Nanobody variants against a Rhodospirillales protein

The target is a plasmid pRiA4b Orf3-like domain-containing protein from Rhodospirillales.

Target sequence: MNTPASKPKPTLRLRVTMSGVRGMSRDIEIPASHSLAGLAKAIIGSMGWYFDHAYGFYDALGYHIHDSTVRYELFADMGDDGFMDDGPPAKSVKRAKVGQVFTAPGDKWQFLFDYGDDHRFFVEALGFEEVEIGVKYPRVLARKGKAPPQYPPEDDEDYDEED

Starting nanobody, numbered sequentially along the chain: QVQLVESGGGLAKPGGSLRLSCVATGTISNVINMGWYRQAPGKDRELVAEIYSRGKTLYADSVKGRFTISRDDAKNAVYLQMSDLKSEDTAVYYCNIRIRRGPGSSGPRYSYWGQGTRVTVSS

A model of the two together, with the target as the first chain:
Amino acid sequence: MNTPASKPKPTLRLRVTMSGVRGMSRDIEIPASHSLAGLAKAIIGSMGWYFDHAYGFYDALGYHIHDSTVRYELFADMGDDGFMDDGPPAKSVKRAKVGQVFTAPGDKWQFLFDYGDDHRFFVEALGFEEVEIGVKYPRVLARKGKAPPQYPPEDDEDYDEED
Amino acid sequence: QVQLVESGGGLAKPGGSLRLSCVATGTISNVINMGWYRQAPGKDRELVAEIYSRGKTLYADSVKGRFTISRDDAKNAVYLQMSDLKSEDTAVYYCNIRIRRGPGSSGPRYSYWGQGTRVTVSS
């Protein structure tokens, strides 16, 4: 019985949806050894958005990210403070690995991108695969629906009363 | 109606300094954050620096230690002090202010962008 020369590197299949946006999802495959920072870039890239803001991953799935018991934030990599002054300290997105955060199918985390515009995504592990030789990771396995614009036009707020 | 007026861009030599200013006109309340962003020719827009209502700051790695963001709430202004300028800092710089209208934390959010100010660093 031959032992593999090296252990196969696992990948995760992750489904990304966006809060308040129906019918849109992205399935992303990423090696478990890649960073949460790499995942964040892949998510935003899959939306066709600029990767131009701070972000974090939160185990709370509701509106109040302060309910999280574990959080990973770009702020932890930019200084010694997390975005929030209370609660547990934020962990590094550059050092944390995707496989440390998503350990079983059904694991689900909230991804907040741009604390100014408060874009909320949900990331769910669908399952595990193995890294394939010759494949570039991360990759988008499936695209459903159209992502909203990152910076929508302001005119939606100037509605006059209905005539 | 909120309008952003940017100033302070121009030509600089490597190692030089510039100070960018961005002043919002109109009624502003409940500022979430203010920031500076830049876009070089042929590249995507990227974060340079942000400052939040309680003074917490964030800097891109490429400018950390050289640029300082600050705000003056009385003037509804955000500034970017740029020091030790390098050729790779050449870009159009945009300011952005994000506010929440209405009382409390539940109102809609609005994002306002300036038209940009050009910074050119050449020897």

All structures and binding outcomes here are computed predictions, and none has been tested by experiment.

1. What does histidine in place of Arg54, in the binder's CDR2, do? It is predicted to strengthen binding. The arginine has no stable partner, whereas histidine rests against target Phe83 and hydrogen-bonds to its backbone, and binder Lys56 gains a salt bridge to target Asp85. A compact polar ring seems to suit this loop. This variant becomes the parent sequence.

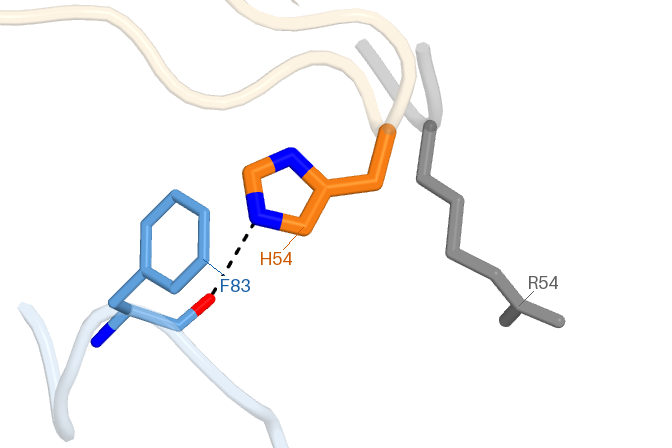
Histidine (orange) in place of Arg54 (gray), with target Phe83 (blue). In every panel, a dashed line is a polar contact in that particular model; the text goes by what most predictions agree on, which may be fewer bonds.

2. How does glutamine in place of Asn33, in CDR1, fare? It is predicted to bind much worse. Asparagine only grazes target Gly116, while the longer glutamine presses against it and hydrogen-bonds to its backbone. Binder Tyr52, however, loses its packing with target Tyr115, so the extra reach may disturb a neighbouring contact. Asn33 stays.

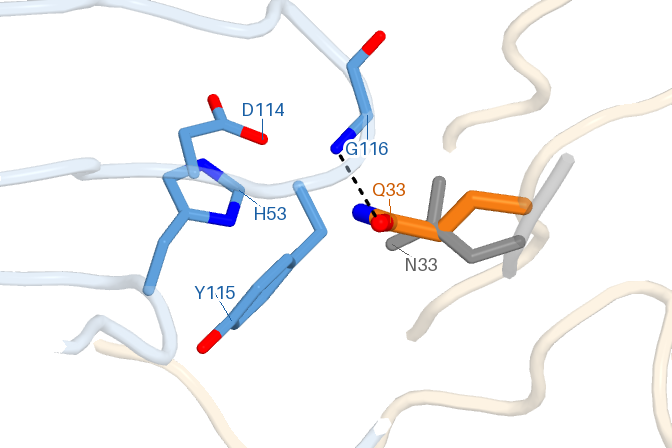
Glutamine in place of Asn33, with target His53, Asp114, Tyr115 and Gly116.

3. What follows from serine in place of Tyr110, in CDR3? The predicted effect is strongly negative. The tyrosine lies against target Glu154, and serine holds no lasting contact. A new contact between binder Ser106 and target Tyr63 does not compensate. The large ring probably supplies contact surface and may also support CDR3, and it is retained.

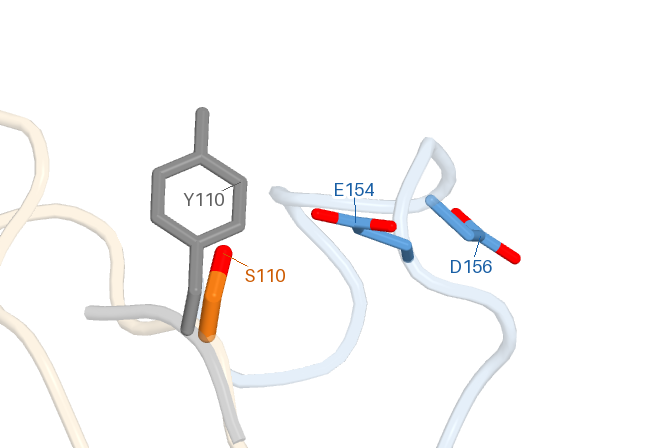
Serine in place of Tyr110, with target Glu154 and Asp156.

4. How does histidine in place of Arg109, in CDR3, affect binding? It is predicted to weaken it. Arginine hydrogen-bonds to the backbones of target Tyr115 and Gly116, lies along Asp117 and Asp118, and forms a salt bridge with Asp118. Histidine keeps only the Gly116 bond and the Asp118 packing. The binder also shifts, losing contacts that include its Arg45 salt bridge to target Asp52. A shorter, mostly neutral side chain seems a poorer match for this acidic loop, and Arg109 remains.

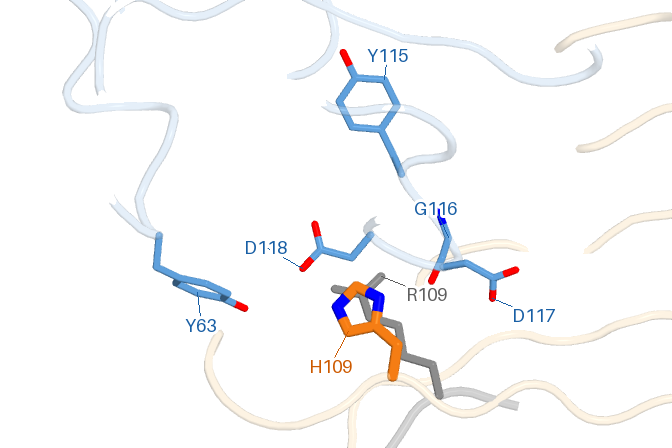
Histidine in place of Arg109, with target Tyr63 and Tyr115 through Asp118.

5. What about proline in place of Ser105, also in CDR3? This mutation is predicted to stabilize the complex. In the parent sequence serine only brushes target Tyr63, but with proline the backbone hydrogen-bonds to it. Binder Lys56 also gains packing with target Gly82. Proline restricts backbone motion and may hold the loop in a useful shape. It joins the parent sequence.

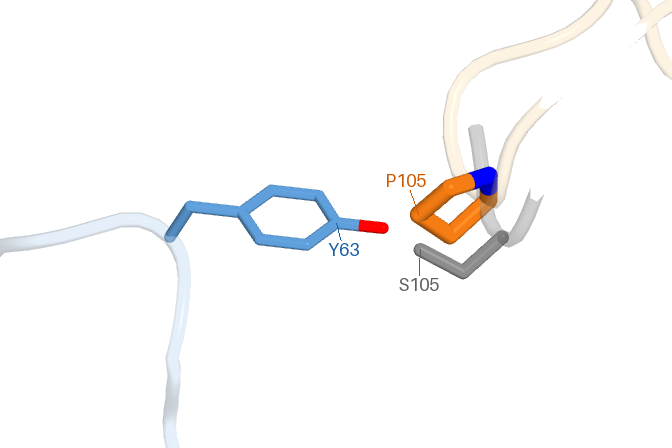
Proline in place of Ser105, with target Tyr63.

6. What happens with tryptophan in place of Tyr112, in CDR3? The variant is predicted to bind worse. Both residues hydrogen-bond to target Glu154, but only tyrosine also packs against it. The bulkier indole may be harder to accommodate here, and it is not adopted.

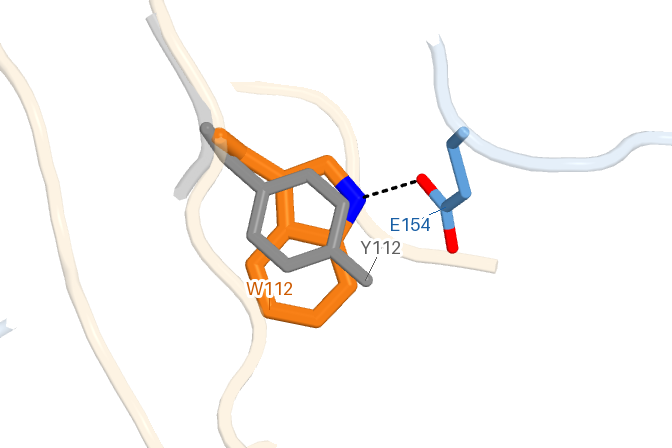
Tryptophan in place of Tyr112, with target Glu154.

7. How does the complex respond to aspartate in place of Asn33, in CDR1? The mutation is predicted to destabilize it greatly. Aspartate turns a glancing contact with target Gly116 into a hydrogen bond to its backbone, but brings a negative charge close to target Asp114. Repulsion may contribute, although neutral glutamine also gains a Gly116 bond and fares badly, which suggests a wider sensitivity to change. Asn33 is kept.

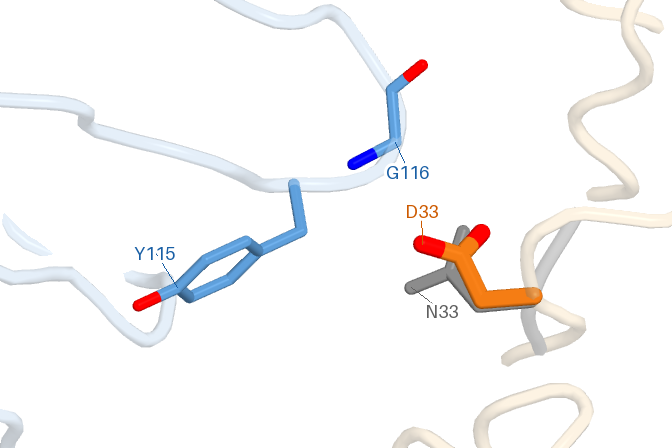
Aspartate in place of Asn33, with target Tyr115 and Gly116.

8. What is the joint effect of arginine in place of Leu58 in CDR2, with threonine in place of Asn96 and arginine in place of Ser111 in CDR3? They are predicted to weaken binding sharply, and no reliable bound arrangement emerges. In the parent sequence, Leu58 nestles among target Ala54, Leu74, Phe75 and Met78, while Asn96 skims target His53 and Ser111 skims target Asp117 and Tyr151. A charge in that hydrophobic patch is a plausible cause, but the three effects cannot be separated. None is kept.

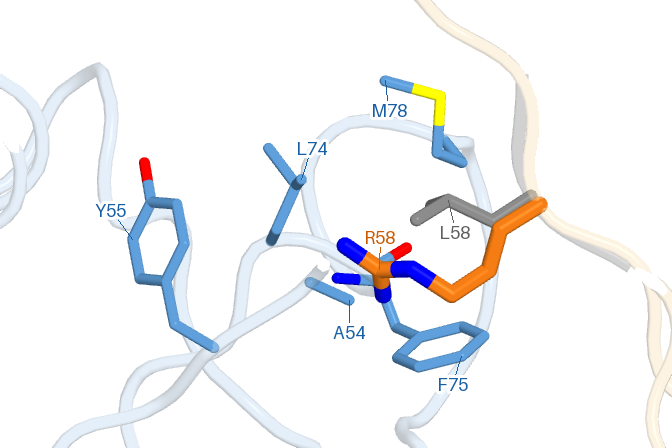
Arginine in place of Leu58, overlaid on the parent's pose, with target Ala54, Leu74, Phe75 and Met78.

9. What comes of tyrosine in place of Ile32 in CDR1, with phenylalanine in place of Tyr52 and arginine in place of His54 in CDR2? The variant is predicted to bind far worse and cannot be placed with confidence. Beforehand, Ile32 lightly meets target Tyr115 and Gly116, Tyr52 sits among target Phe75, Phe83 and Tyr115, and His54 engages target Phe83. Undoing variant 1 probably costs something, while the shares of the added bulk and missing hydroxyl are unknown. The parent sequence stands.

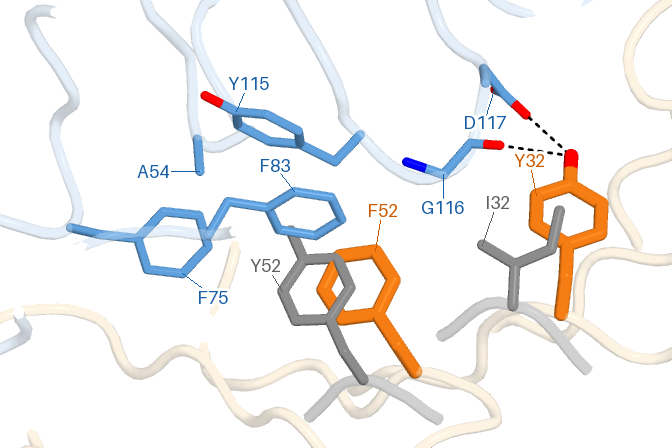
Phenylalanine in place of Tyr52 and tyrosine in place of Ile32, with target Phe75, Phe83, Tyr115 and Gly116.

10. How does tyrosine in place of Arg109, in CDR3, compare? Its predicted effect is large and negative, leaving the binder's position uncertain. Tyrosine cannot reproduce the salt bridge to target Asp118, and one hydroxyl is unlikely to replace the bonds to both the Tyr115 and Gly116 backbones. As with histidine, the likely reason is the loss of a charged group with several hydrogen-bond donors. Arginine stays.

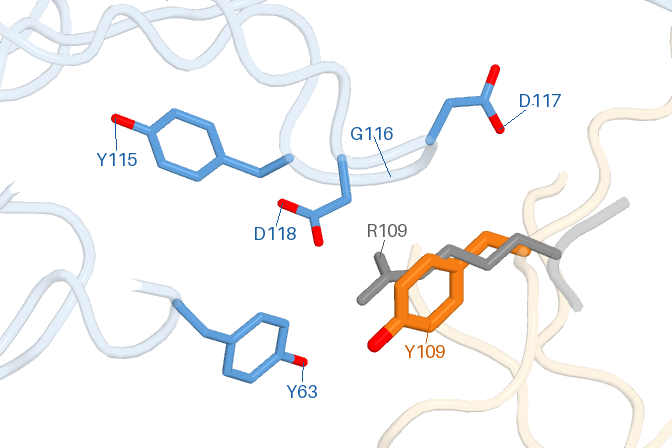
Tyrosine in place of Arg109, overlaid on the parent's pose, with target Tyr63 and Tyr115 through Asp118.

11. What results from lysine in place of Arg98, methionine in place of Arg101 and asparagine in place of Tyr112, all in CDR3? Together they are predicted to strengthen binding. Lysine gives up a hydrogen bond to target His53, keeps the salt bridges to Asp114 and Asp117, and packs against Asp117 as well as Gly116. The other two positions lose their contacts with target Glu154, so those appear dispensable here. Binder Tyr59 gains a backbone-to-backbone hydrogen bond with target Met78. No single mutation can be credited, and all three enter the parent sequence.

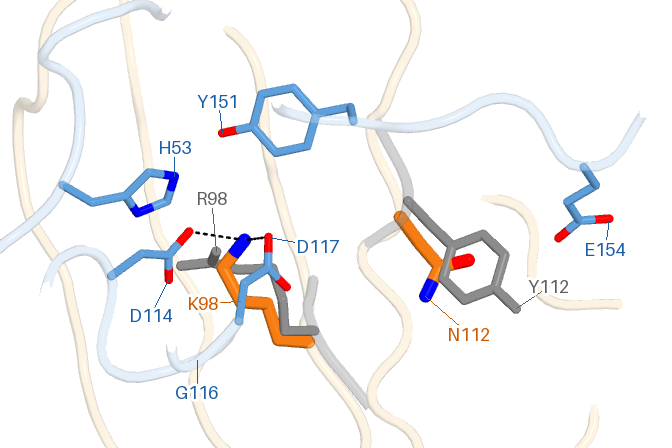
Lysine in place of Arg98 and asparagine in place of Tyr112, with target His53, Asp114, Asp117 and Glu154.

12. What do alanine in place of Glu50, tyrosine in place of Leu58 and isoleucine in place of Tyr59 do in CDR2? They are predicted to destabilize the complex severely, with no dependable pose to inspect. In the parent sequence, Glu50 hydrogen-bonds to target His53, Leu58 meets target Leu74, Phe75 and Met78, and Tyr59 bonds to the target's backbone. Alanine cannot make the glutamate's bond, but any of the three changes could be responsible. All are discarded.

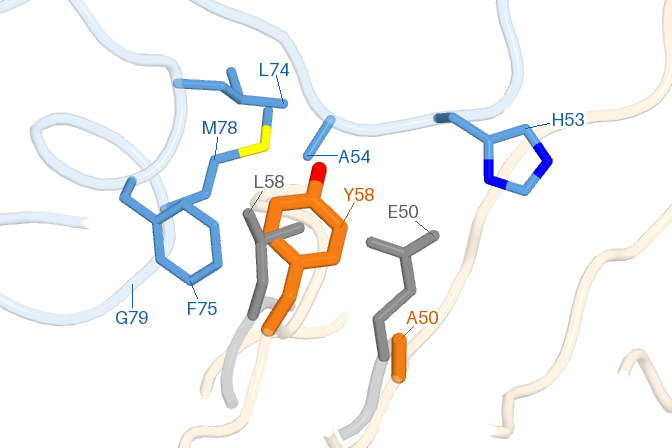
Tyrosine in place of Leu58 and alanine in place of Glu50, overlaid on the parent's pose, with target His53, Leu74, Phe75 and Met78.

13. What is the effect of phenylalanine in place of Tyr59, in CDR2? The variant is predicted to bind much worse. The backbone hydrogen bond to target Met78 gives way to a faint contact. The deleted hydroxyl is not part of that bond, so it may act indirectly by positioning the binder's backbone. Tyr59 is retained.

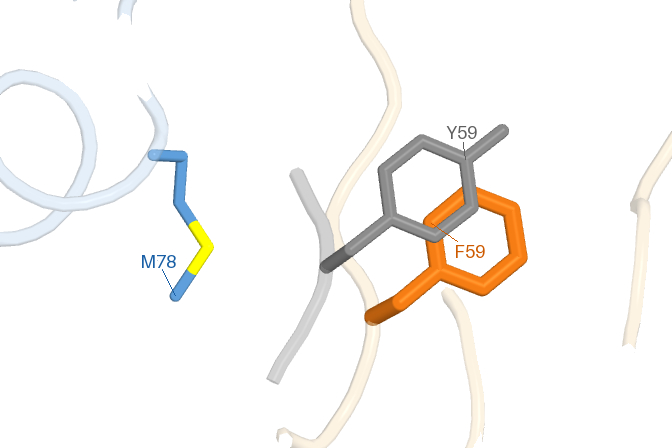
Phenylalanine in place of Tyr59, with target Met78.

14. How does the binder fare with arginine in place of His54, arginine in place of Lys98 and serine in place of Pro105? These returns to starting residues are predicted to weaken binding greatly. Arg54 trades the contacts with target Phe83 for a salt bridge to Asp85, Arg98 regains its bond to target His53, and Ser105 lets go of target Tyr63. Binder Tyr59 also loses its bond to target Met78. The new polar contacts apparently do not cover the losses, though no one mutation can be blamed. The parent sequence is unchanged.

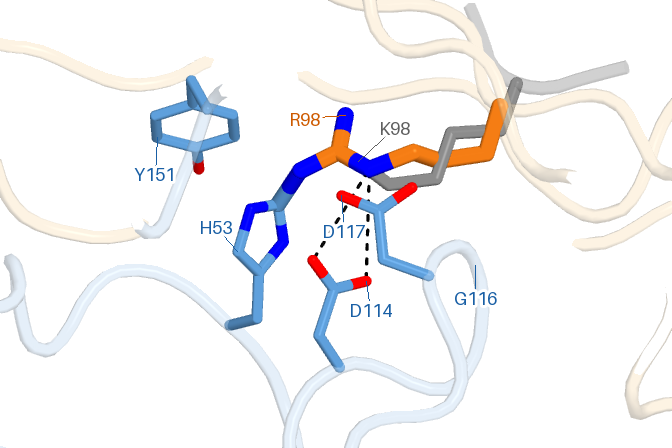
Arginine in place of Lys98, with target His53, Asp114, Gly116 and Asp117.

15. What does leucine in place of Lys56, in CDR2, bring? The predicted effect is negative. Lysine forms salt bridges with target Asp80 and Asp85 and hydrogen-bonds to the Gly82 backbone, whereas leucine merely rests against target Phe75 and Asp80. The binder moves, parting its Arg45 from target Asp52 and its Tyr52 from target Phe83. This acidic loop seems to favor a positive charge, and Lys56 stays.

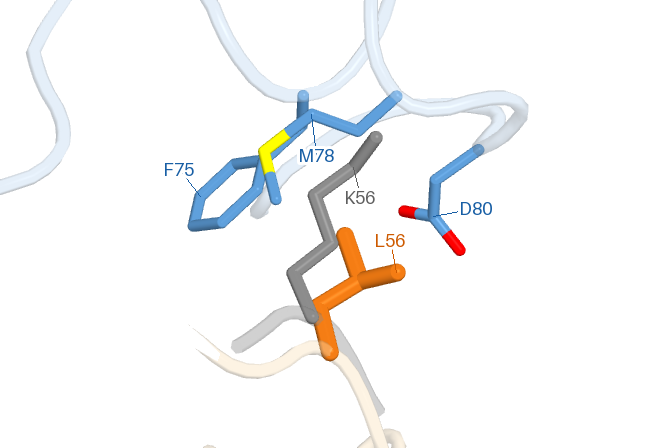
Leucine in place of Lys56, with the parent overlaid on the variant's pose beside target Phe75, Met78 and Asp80.

16. And leucine in place of Thr57, next along CDR2? It is predicted to stabilize the complex. Both residues only graze target Phe75, Gly79 and Asp80, with leucine also brushing Met78, and binder Lys56 gains packing against target Phe75. These small differences do not clearly explain the gain. Leu57 is carried into the parent sequence.

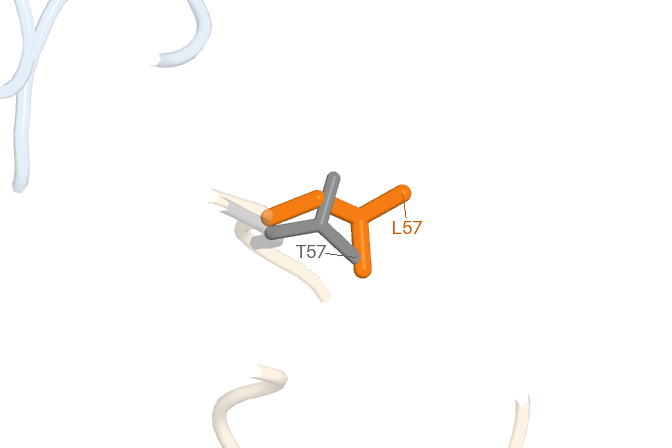
Leucine in place of Thr57, with no target residue near enough to be drawn.

17. What follows from glycine in place of Tyr52, isoleucine in place of Leu58 and valine in place of Tyr59, all in CDR2? The variant is predicted to bind far worse, and its placement is unresolved. Glycine removes the ring that meets target Phe75, Phe83 and Tyr115, while beta-branched residues replace two partners of target Met78. Lost packing is a likely cause, though the individual costs are unknown. None is adopted.

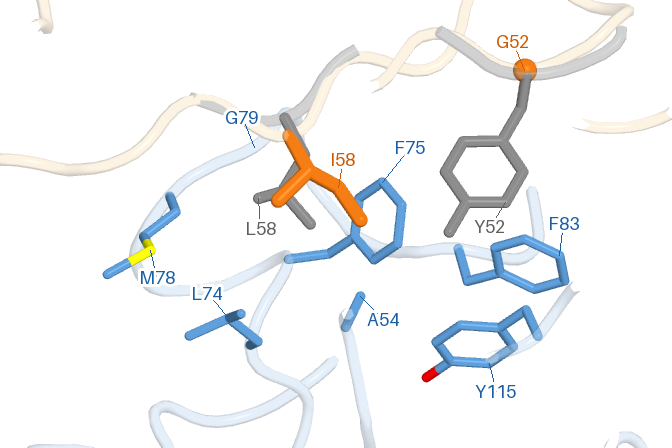
Isoleucine in place of Leu58 and glycine in place of Tyr52, overlaid on the parent's pose, with target Phe75, Met78, Phe83 and Tyr115.

18. What does tryptophan in place of Leu58, in CDR2, do? It is predicted to weaken binding markedly. Leucine fits against the target helix bearing Leu74, Phe75 and Met78, whereas tryptophan lies on target Asp52, His53 and Ala54. The pose changes, bringing binder Glu50 near the like-charged target Asp114 and breaking the salt bridge from binder Arg45 to target Asp52. The indole is probably too large for the leucine's site, and Leu58 remains.

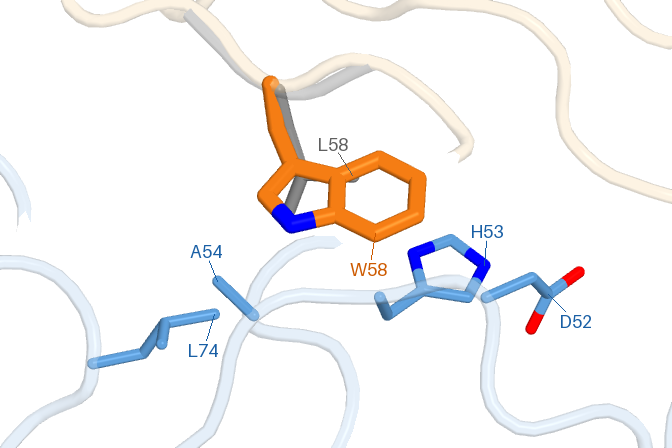
Tryptophan in place of Leu58, with the parent overlaid on the variant's pose beside target Asp52, His53, Ala54 and Leu74.

The best design is variant 16, which differs from the start by His54, Leu57, Lys98, Met101, Pro105 and Asn112. It is predicted to bind far better than the starting nanobody, with a confidently modelled interface.

Final sequence: QVQLVESGGGLAKPGGSLRLSCVATGTISNVINMGWYRQAPGKDRELVAEIYSHGKLLYADSVKGRFTISRDDAKNAVYLQMSDLKSEDTAVYYCNIKIRMGPGPSGPRYSNWGQGTRVTVSS

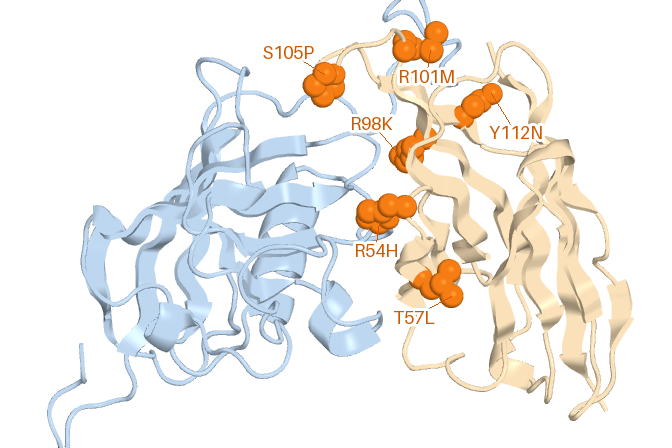
The final complex, with the target pale blue, the binder pale orange and side chains that differ from the start as orange spheres.

The predictions favor positive side chains facing this target's acidic loops: binder Lys98 and Arg109 at target Asp114, Asp117 and Asp118, and binder Lys56 at target Asp85. In CDR2 they favor leucine at 58 against the target's hydrophobic helix, leucine and tyrosine flanking it at 57 and 59, and histidine at 54 beside target Phe83, where the ring of binder Tyr52 also sits. In CDR3 they favor proline at 105 by target Tyr63 and tyrosine at 110 against target Glu154. Binder Glu50 and the untested framework residues Tyr37, Asp44, Arg45 and Leu47 cover the target's Tyr50, Asp52 and His53, while binder Asp61 and Trp113 meet target Lys94 and Tyr151, respectively.

The predictions disfavor removing the charge at binder position 56 or 109, placing a bulky ring at 58, shrinking Tyr110, dropping the Tyr59 hydroxyl, and replacing Asn33 with glutamine or aspartate, even though each of those two adds a hydrogen bond.